# Substitutions in a minibinder against nucleoside 2-deoxyribosyltransferase

The target was nucleoside 2-deoxyribosyltransferase from the PVC group.

Target sequence: MRFFLAGIMQGSHVGSLVHRQDYRAQLKEILLRHFPGADIYDPWADHSGSLEYADDLGRDVFLKHNAMCGEVDVVVAYIPEASMGTAIEIWEAHRAGKVVLMISPLKHNWAVKFLSDEIYATMEDFLRELELGHVGRKIAAAQLAKQR

Starting binder sequence: MKAKELLEMAITMIHYYDYSGFFKYLRNYQKKKGLSEEEYLDLGEFIASEDFFDKNRERYQKKVKEYEKENQ

In silico complex, binder last:
């Protein structure tokens, strides 16, 4: 199963201050425990310096990531606050019939509400549901619904 | 379908195989039993249902702990 980790790469809005910077590594590790055969792409791992990219490189990376979101099986999007880049990424996944799992308190935002297959209010809620097996269950349920 | 086969499919779907592995198992079962497309989808939805998972939660949690132990 192929995952794309979308959303805000700086973890300032997740958990305690002590764990903010490590959260994506923890998320990837936890996902691998529950999905051992998964291929998990974290754009931060390759592009942490993206704010310093020249326009040509920045354009290529941006369009590559948008295309990847339409090619993976699942996008896990962390949106503690609105992001135009992440909204485009989840749109690409949604229109390609891919599963979109949303981690966001923005329950009234139309991109969050209407482009996701599941919404978790916080990362802690997502991790709890993952531990209980409900994330994997809901991925399968979303795929079955898309086959109907 | 036997309860044991349903449990193994649910565990395979969620914990030990990629997402395509579950659907491969379910399609092979469909062919073996001669299920219609609607029966295939209904079976998949039953296995993915919250009620089925709640009845099998302890087995799922045991498999997760076994994976974590193997990857220390």
């Amino acid at each position: 199963m192929r995952f794309f980790l979308a959303g805000i790469m700086q973890g300032s809005h997740v958990g305690s201050l002590v764990h903010r910077q490590d959260y994506r590594a923890q998320l990837k590790e936890i996902l691998l425990r529950h999905f051992p055969g998964a291929d998990i792409y974290d754009p931060w791992a390759d592009h942490s310096g993206s704010l310093e990219y020249a326009d040509d490189l920045g354009r290529d990376v941006f369009l590559k990531h948008n295309a990847m979101c339409g090619e993976v099986d699942v996008v896990v999007a962390y949106i503690p606050e609105a992001s135009m880049g992440t909204a485009i990424e989840i749109w690409e996944a949604h229109r390609a019939g891919k599963v979109v799992l949303m981690i966001s308190p923005l329950k009234h935002n139309w991109a969050v509400k209407f482009l996701s297959d599941e919404i978790y209010a916080t990362m802690e809620d997502f991790l709890r549901e993952l531990e209980l097996g409900h994330v994997g269950r809901k991925i399968a349920a979303a795929q079955l619904a898309k086959q109907r | 379908m036997k309860a044991k086969e349903l449990l193994e499919m649910a565990i395979t779907m969620i914990h030990y195989y990629d997402y395509s592995g579950f659907f491969k198992y379910l399609r092979n079962y469909q062919k073996k039993k001669g299920l219609s497309e609607e029966e295939y989808l209904d079976l998949g939805e039953f296995i993915a249902s919250e009620d089925f998972f709640d009845k099998n939660r302890e087995r799922y949690q045991k498999k997760v702990k076994e994976y974590e132990k193997e990857n220390q």

All structures and binding effects below are computed predictions that would need to be confirmed by experiment.

## Y19L/A48V/R57L

The Y19L/A48V/R57L mutant was predicted to bind far more tightly than the starting design, which had no reliable placement on the target. Binder L19, in helix 2, now lay against target M1, G136 and I139, a nonpolar patch suited to leucine. Binder V48, in helix 3, met target A141 and made a backbone hydrogen bond to R137, while binder L57 made no lasting contact. All three substitutions were carried forward, their individual contributions unresolved.

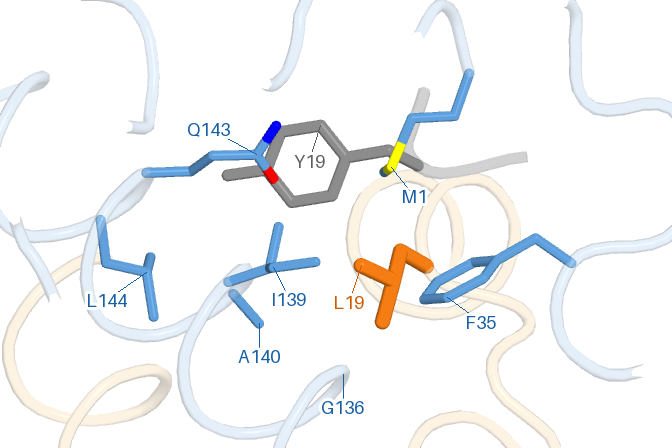
Y19L near target M1, G136 and I139, with the old side chain gray, the new one orange and target residues blue. Dashes in these pictures mark polar contacts in a single prediction; some don't hold up in repeat predictions, and the text doesn't count them.

## Y17G/S20D

Against the best design so far, Y17G/S20D won on predicted affinity and was retained. The binder's loop tyrosine had contacted target H34, F35, L130, G133 and G136, whereas glycine only grazed H34 and F35. Binder D20, unlike the serine, hydrogen-bonded to the backbone of target M1. That bond or a more flexible loop may have outweighed the lost contacts.

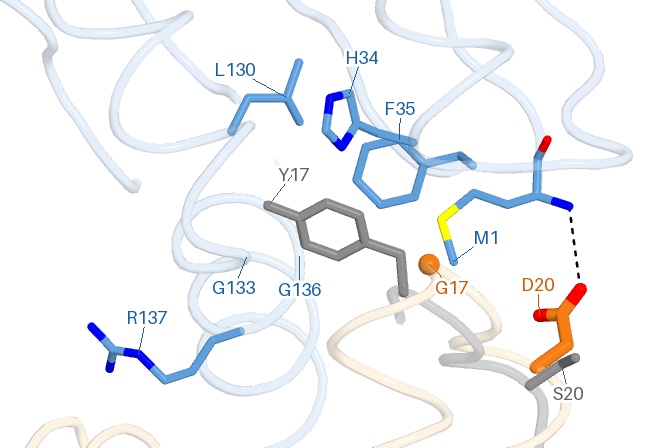
Y17G and S20D near target M1, H34, F35 and G133.

## E38N/E50D

In the modelled complex, E38N/E50D bound about as favorably as the best design so far and was not kept. Binder residue 38 only brushed target R148 in either form. Binder residue 50 exchanged packing against target R137 for salt bridges with R137 and K138, a gain perhaps offset by contacts lost at target L144 and Q147.

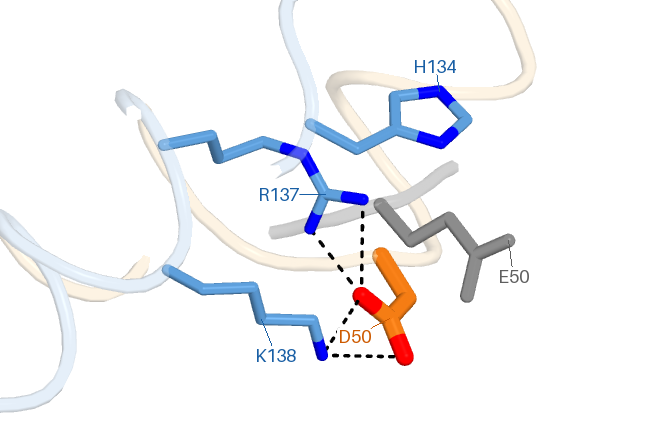
E50D near target H134, R137 and K138.

## L57R/R59K

The L57R/R59K pair helped predicted binding and was carried forward. The restored arginine in binder helix 4 hydrogen-bonded to the backbone of target L132, which a leucine side chain cannot do. Binder Y16 and F53 also gained contacts with target P36 and H134, respectively, although some packing on target A140 and L144 was lost. Binder residue 59 remained unengaged, making R57 the likelier contributor.

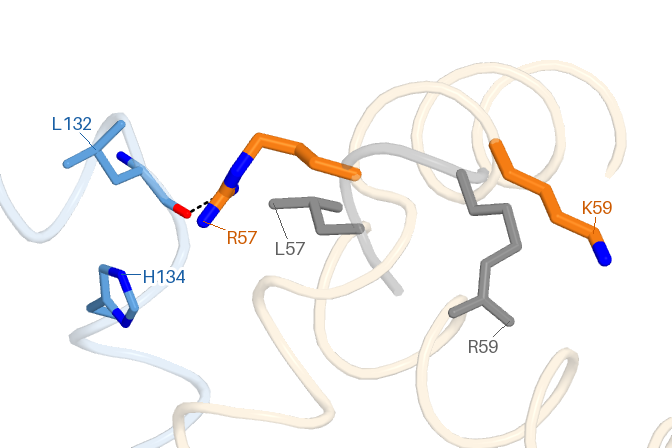
L57R and R59K, shown with target L132 and H134.

## F23I/L41Y/V48Y

Introducing F23I/L41Y/V48Y made predicted binding far worse, and the mutant, lacking a dependable binding orientation, was dropped. Binder F23 had rested on target A140, Q143 and L144, binder L41 on target L144, Q147 and R148, and binder V48 on target A141. Reshaping all three probably spoiled the fit along this target helix.

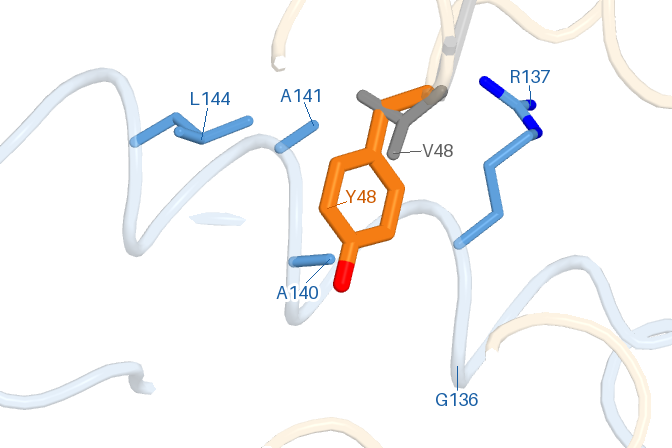
V48Y laid onto the earlier design's pose, near target R137, A140 and A141.

## L19I/V48Y

L19I/V48Y was predicted to bind far more loosely than the best design so far and was discarded. It could not be placed reliably. The recurrence of V48Y suggested that tyrosine was too bulky beside target A141, although isoleucine might also have fitted poorly against target M1, F35, G136 and I139.

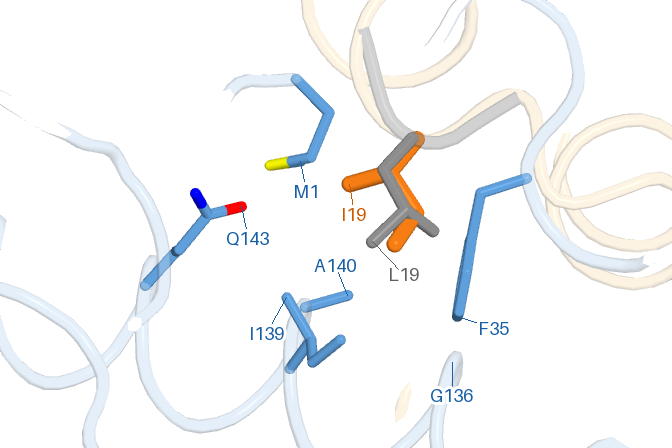
L19I near target M1, F35, G136 and I139.

## D20E/L41Q

Against the best design so far, D20E/L41Q roughly tied on computed affinity and was not adopted. Binder E20 lost the hydrogen bond to target M1 and approached the like-charged target D73. Binder Q41 added hydrogen bonds to target R148 and the L144 backbone, while binder D42 lost its salt bridge to R148. Gains and losses may have cancelled.

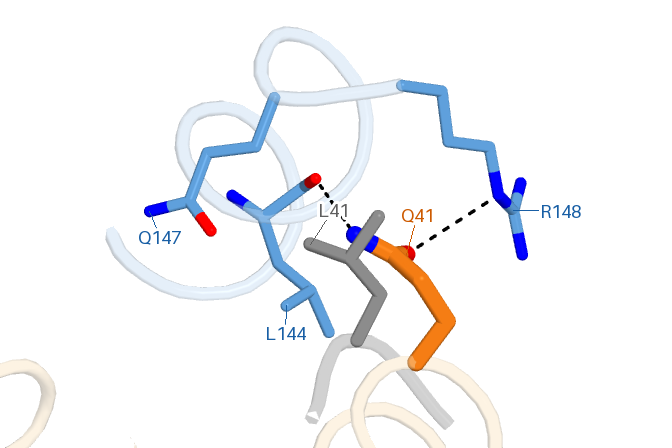
L41Q near target L144, Q147 and R148.

## N28A/E45D

In the modelled complex, N28A/E45D bound more favorably than the best design so far and replaced it. Binder residue 28 had no persistent target contact before or after. The shorter binder D45 kept the salt bridge to target R148 but lost packing on L144. Elsewhere, binder F22 regained target A140 and binder L41 formed a backbone hydrogen bond to R148, so the benefit may have been indirect.

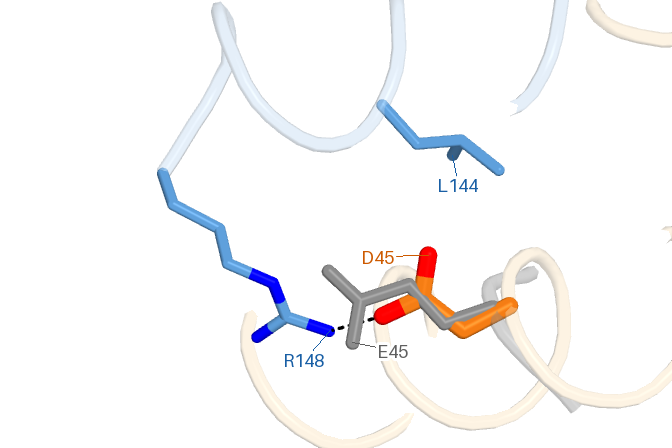
E45D near target L144 and R148.

## Y40H/G44K/R57F

Y40H/G44K/R57F severely hurt predicted binding, left no well-defined complex and was rejected. Phenylalanine could not supply the hydrogen bond from binder R57 to target L132. Binder Y40 and G44 had only skimmed target Q147 and L144, respectively, but lysine in place of glycine may have crowded the interface. These effects were not separated.

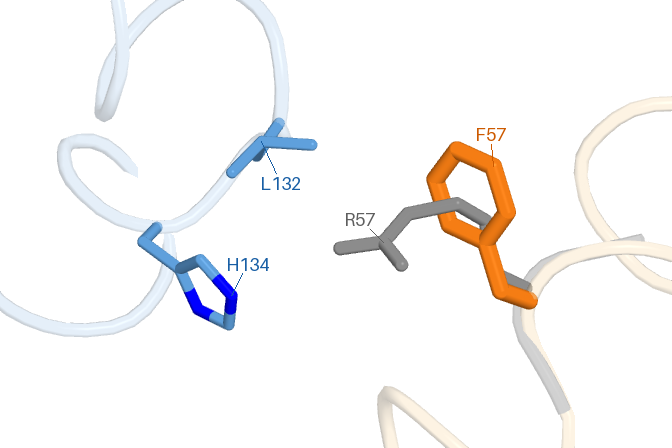
R57F laid onto the earlier design's pose, near target L132 and H134.

## Y16L/D20N

Introducing Y16L/D20N made little difference to predicted binding, and neither substitution was kept. Binder L16 covered target P36 as tyrosine had, suggesting that an aromatic ring was unnecessary. Binder N20 lost the hydrogen bond to target M1 and retained only marginal contact, so that bond appeared dispensable.

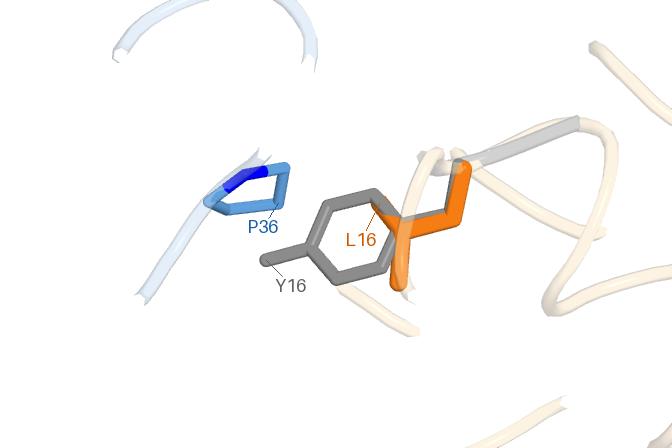
Y16L beside target P36.

## Y16R/D45E/V48A

Y16R/D45E/V48A was nearly indistinguishable from the best design so far in predicted binding and was set aside. Binder R16 still lay on target P36, and binder E45 paired with target R148 while reaching L144. Binder A48 preserved valine's contacts with target R137 and A141. This tolerance of the starting alanine, together with the earlier return to R57, pointed indirectly to Y19L as the main source of the first mutant's gain.

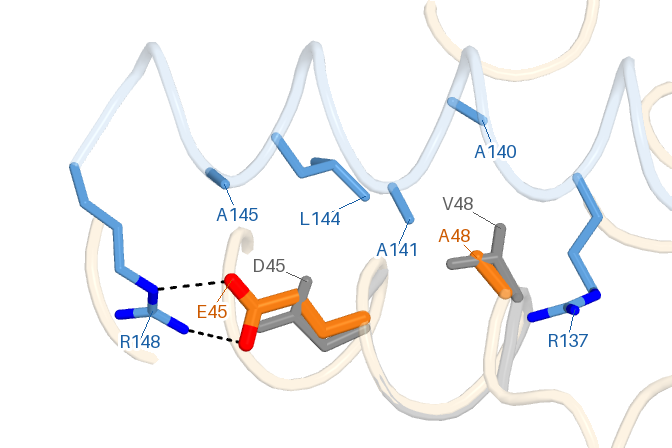
V48A and D45E near target R137, A141, L144 and R148.

## K4E/F23Y

Against the best design so far, K4E/F23Y was about level on predicted affinity and was not retained. Binder residue 4 stayed out of the interface. Binder Y23 kept the aromatic packing on target Q143 and L144 and added hydrogen bonds to Q143 and the A140 backbone. These were possibly balanced by binder L19 losing target F35 and binder R27 losing its bond to target Q147.

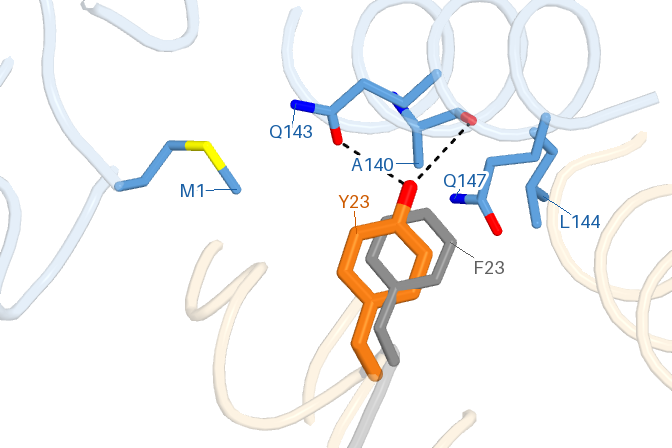
F23Y near target A140, Q143, L144 and Q147.

## L41T/V48Y

As modelled, L41T/V48Y bound far less favorably than the best design so far, had no trustworthy placement and was dropped. Threonine may have been too short to reproduce the packing of binder L41 on target Q147 and R148. However, every mutant containing V48Y had fared similarly, which implicated crowding near target R137 and A141, although that substitution was never tested alone.

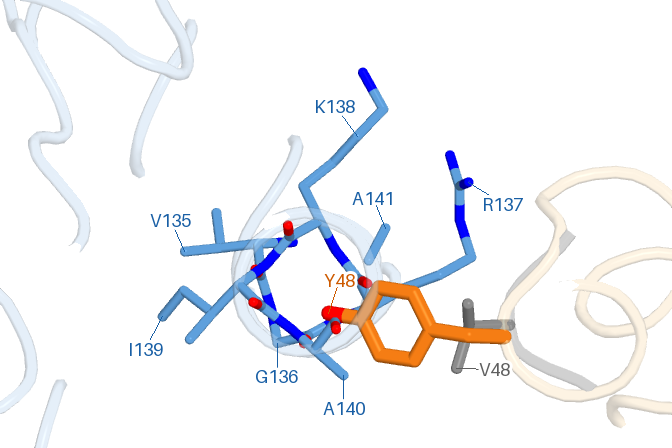
V48Y laid onto the earlier design's pose, near target R137, K138 and A141.

## G17W/D20W/R27Y

G17W/D20W/R27Y greatly weakened predicted binding and was rejected. Without a credible complex, the cause could only be inferred. Two tryptophans may have overfilled the space beside target M1, H34, F35 and P36, and tyrosine may not have replaced the hydrogen bond from binder R27 to target Q147.

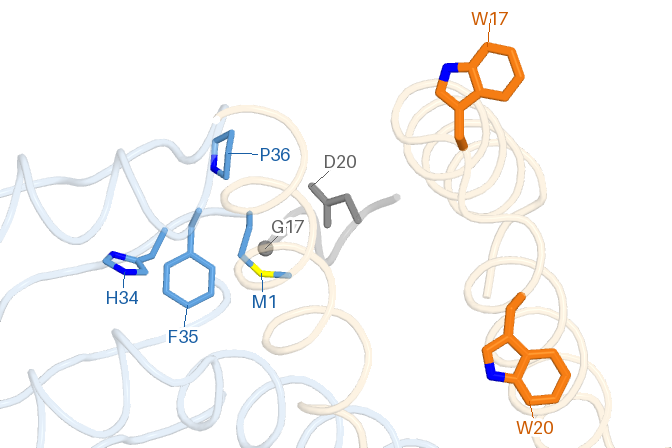
G17W and D20W laid onto the earlier design's pose, near target M1, H34, F35 and P36.

## D45E/D54E

Introducing D45E/D54E left predicted binding essentially unchanged, and the pair was not kept. Both longer binder side chains held their partners, E45 pairing with target R148 and E54 hydrogen-bonding to target H134. Added packing on target L144 and H134 brought no evident advantage, suggesting that either acid length was acceptable.

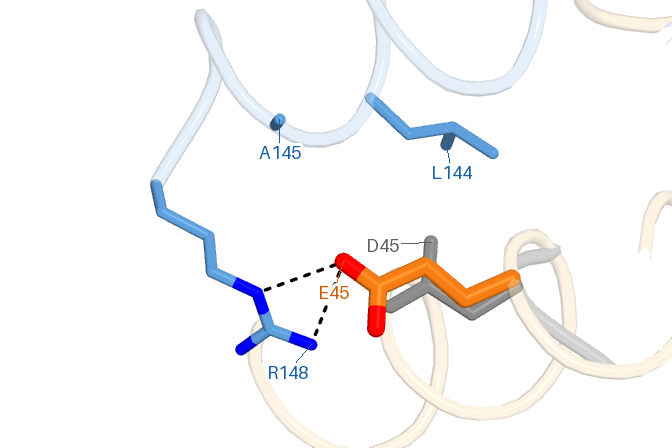
D45E near target L144, A145 and R148.

## Y40G/D42I/D45E

Y40G/D42I/D45E was predicted to bind far more loosely than the best design so far, found no convincing orientation and was discarded. Because D45E had been tolerated in other mutants, its companions were the likelier causes. Isoleucine removed the charge that paired binder D42 with target R148, and glycine may have destabilized binder helix 3.

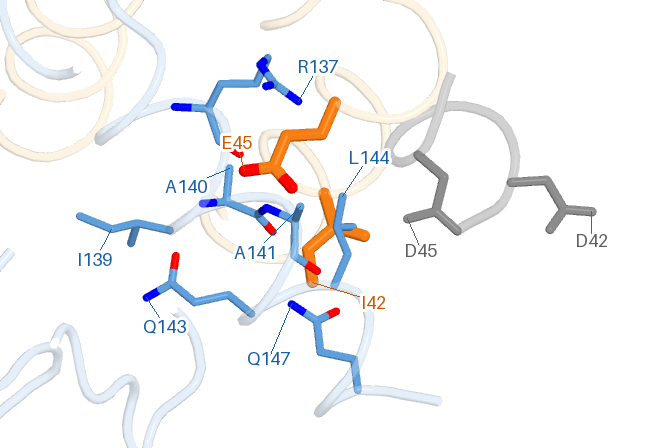
D45E and D42I laid onto the earlier design's pose, shown with target A141, L144 and Q147.

## The resulting design and the target's preferences

The best design overall was the N28A/E45D mutant, which was predicted to bind far better than the start. Its net substitutions were Y17G/Y19L/S20D/N28A/E45D/A48V/R59K.

Final binder sequence: MKAKELLEMAITMIHYGDLDGFFKYLRAYQKKKGLSEEEYLDLGDFIVSEDFFDKNREKYQKKVKEYEKENQ

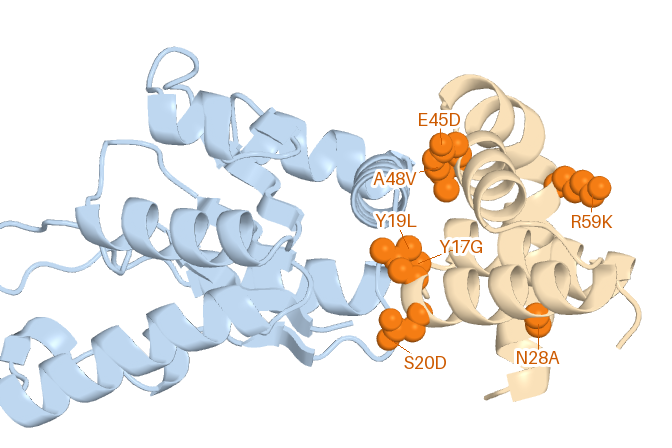
The whole final complex, with the target pale blue, the binder pale orange and side chains that differ from the start as orange spheres.

The predictions favored a nonpolar binder face against target M1, F35 and the helix around G136 to L144. That face comprised leucine at binder position 19, aromatic rings at 22 and 23, and a small residue, valine or alanine, at 48. Beside it, binder E50 and F53 rested on target R137. Binder position 41 accepted leucine or glutamine, and position 16 accepted varied side chains over target P36.

Around this face, the predictions favored acidic residues at binder positions 42 and 45 for target R148 and at 54 for target H134. They also favored arginines at 27 and 57 for target Q147 and the L132 backbone, and glycine at 17 together with aspartate at 20, although extra hydrogen bonds did not reliably improve predicted binding. They disfavored combinations that put tyrosine at binder position 48, tryptophans at 17 and 20, lysine at 44 with phenylalanine at 57, or glycine at 40 with an uncharged residue at 42.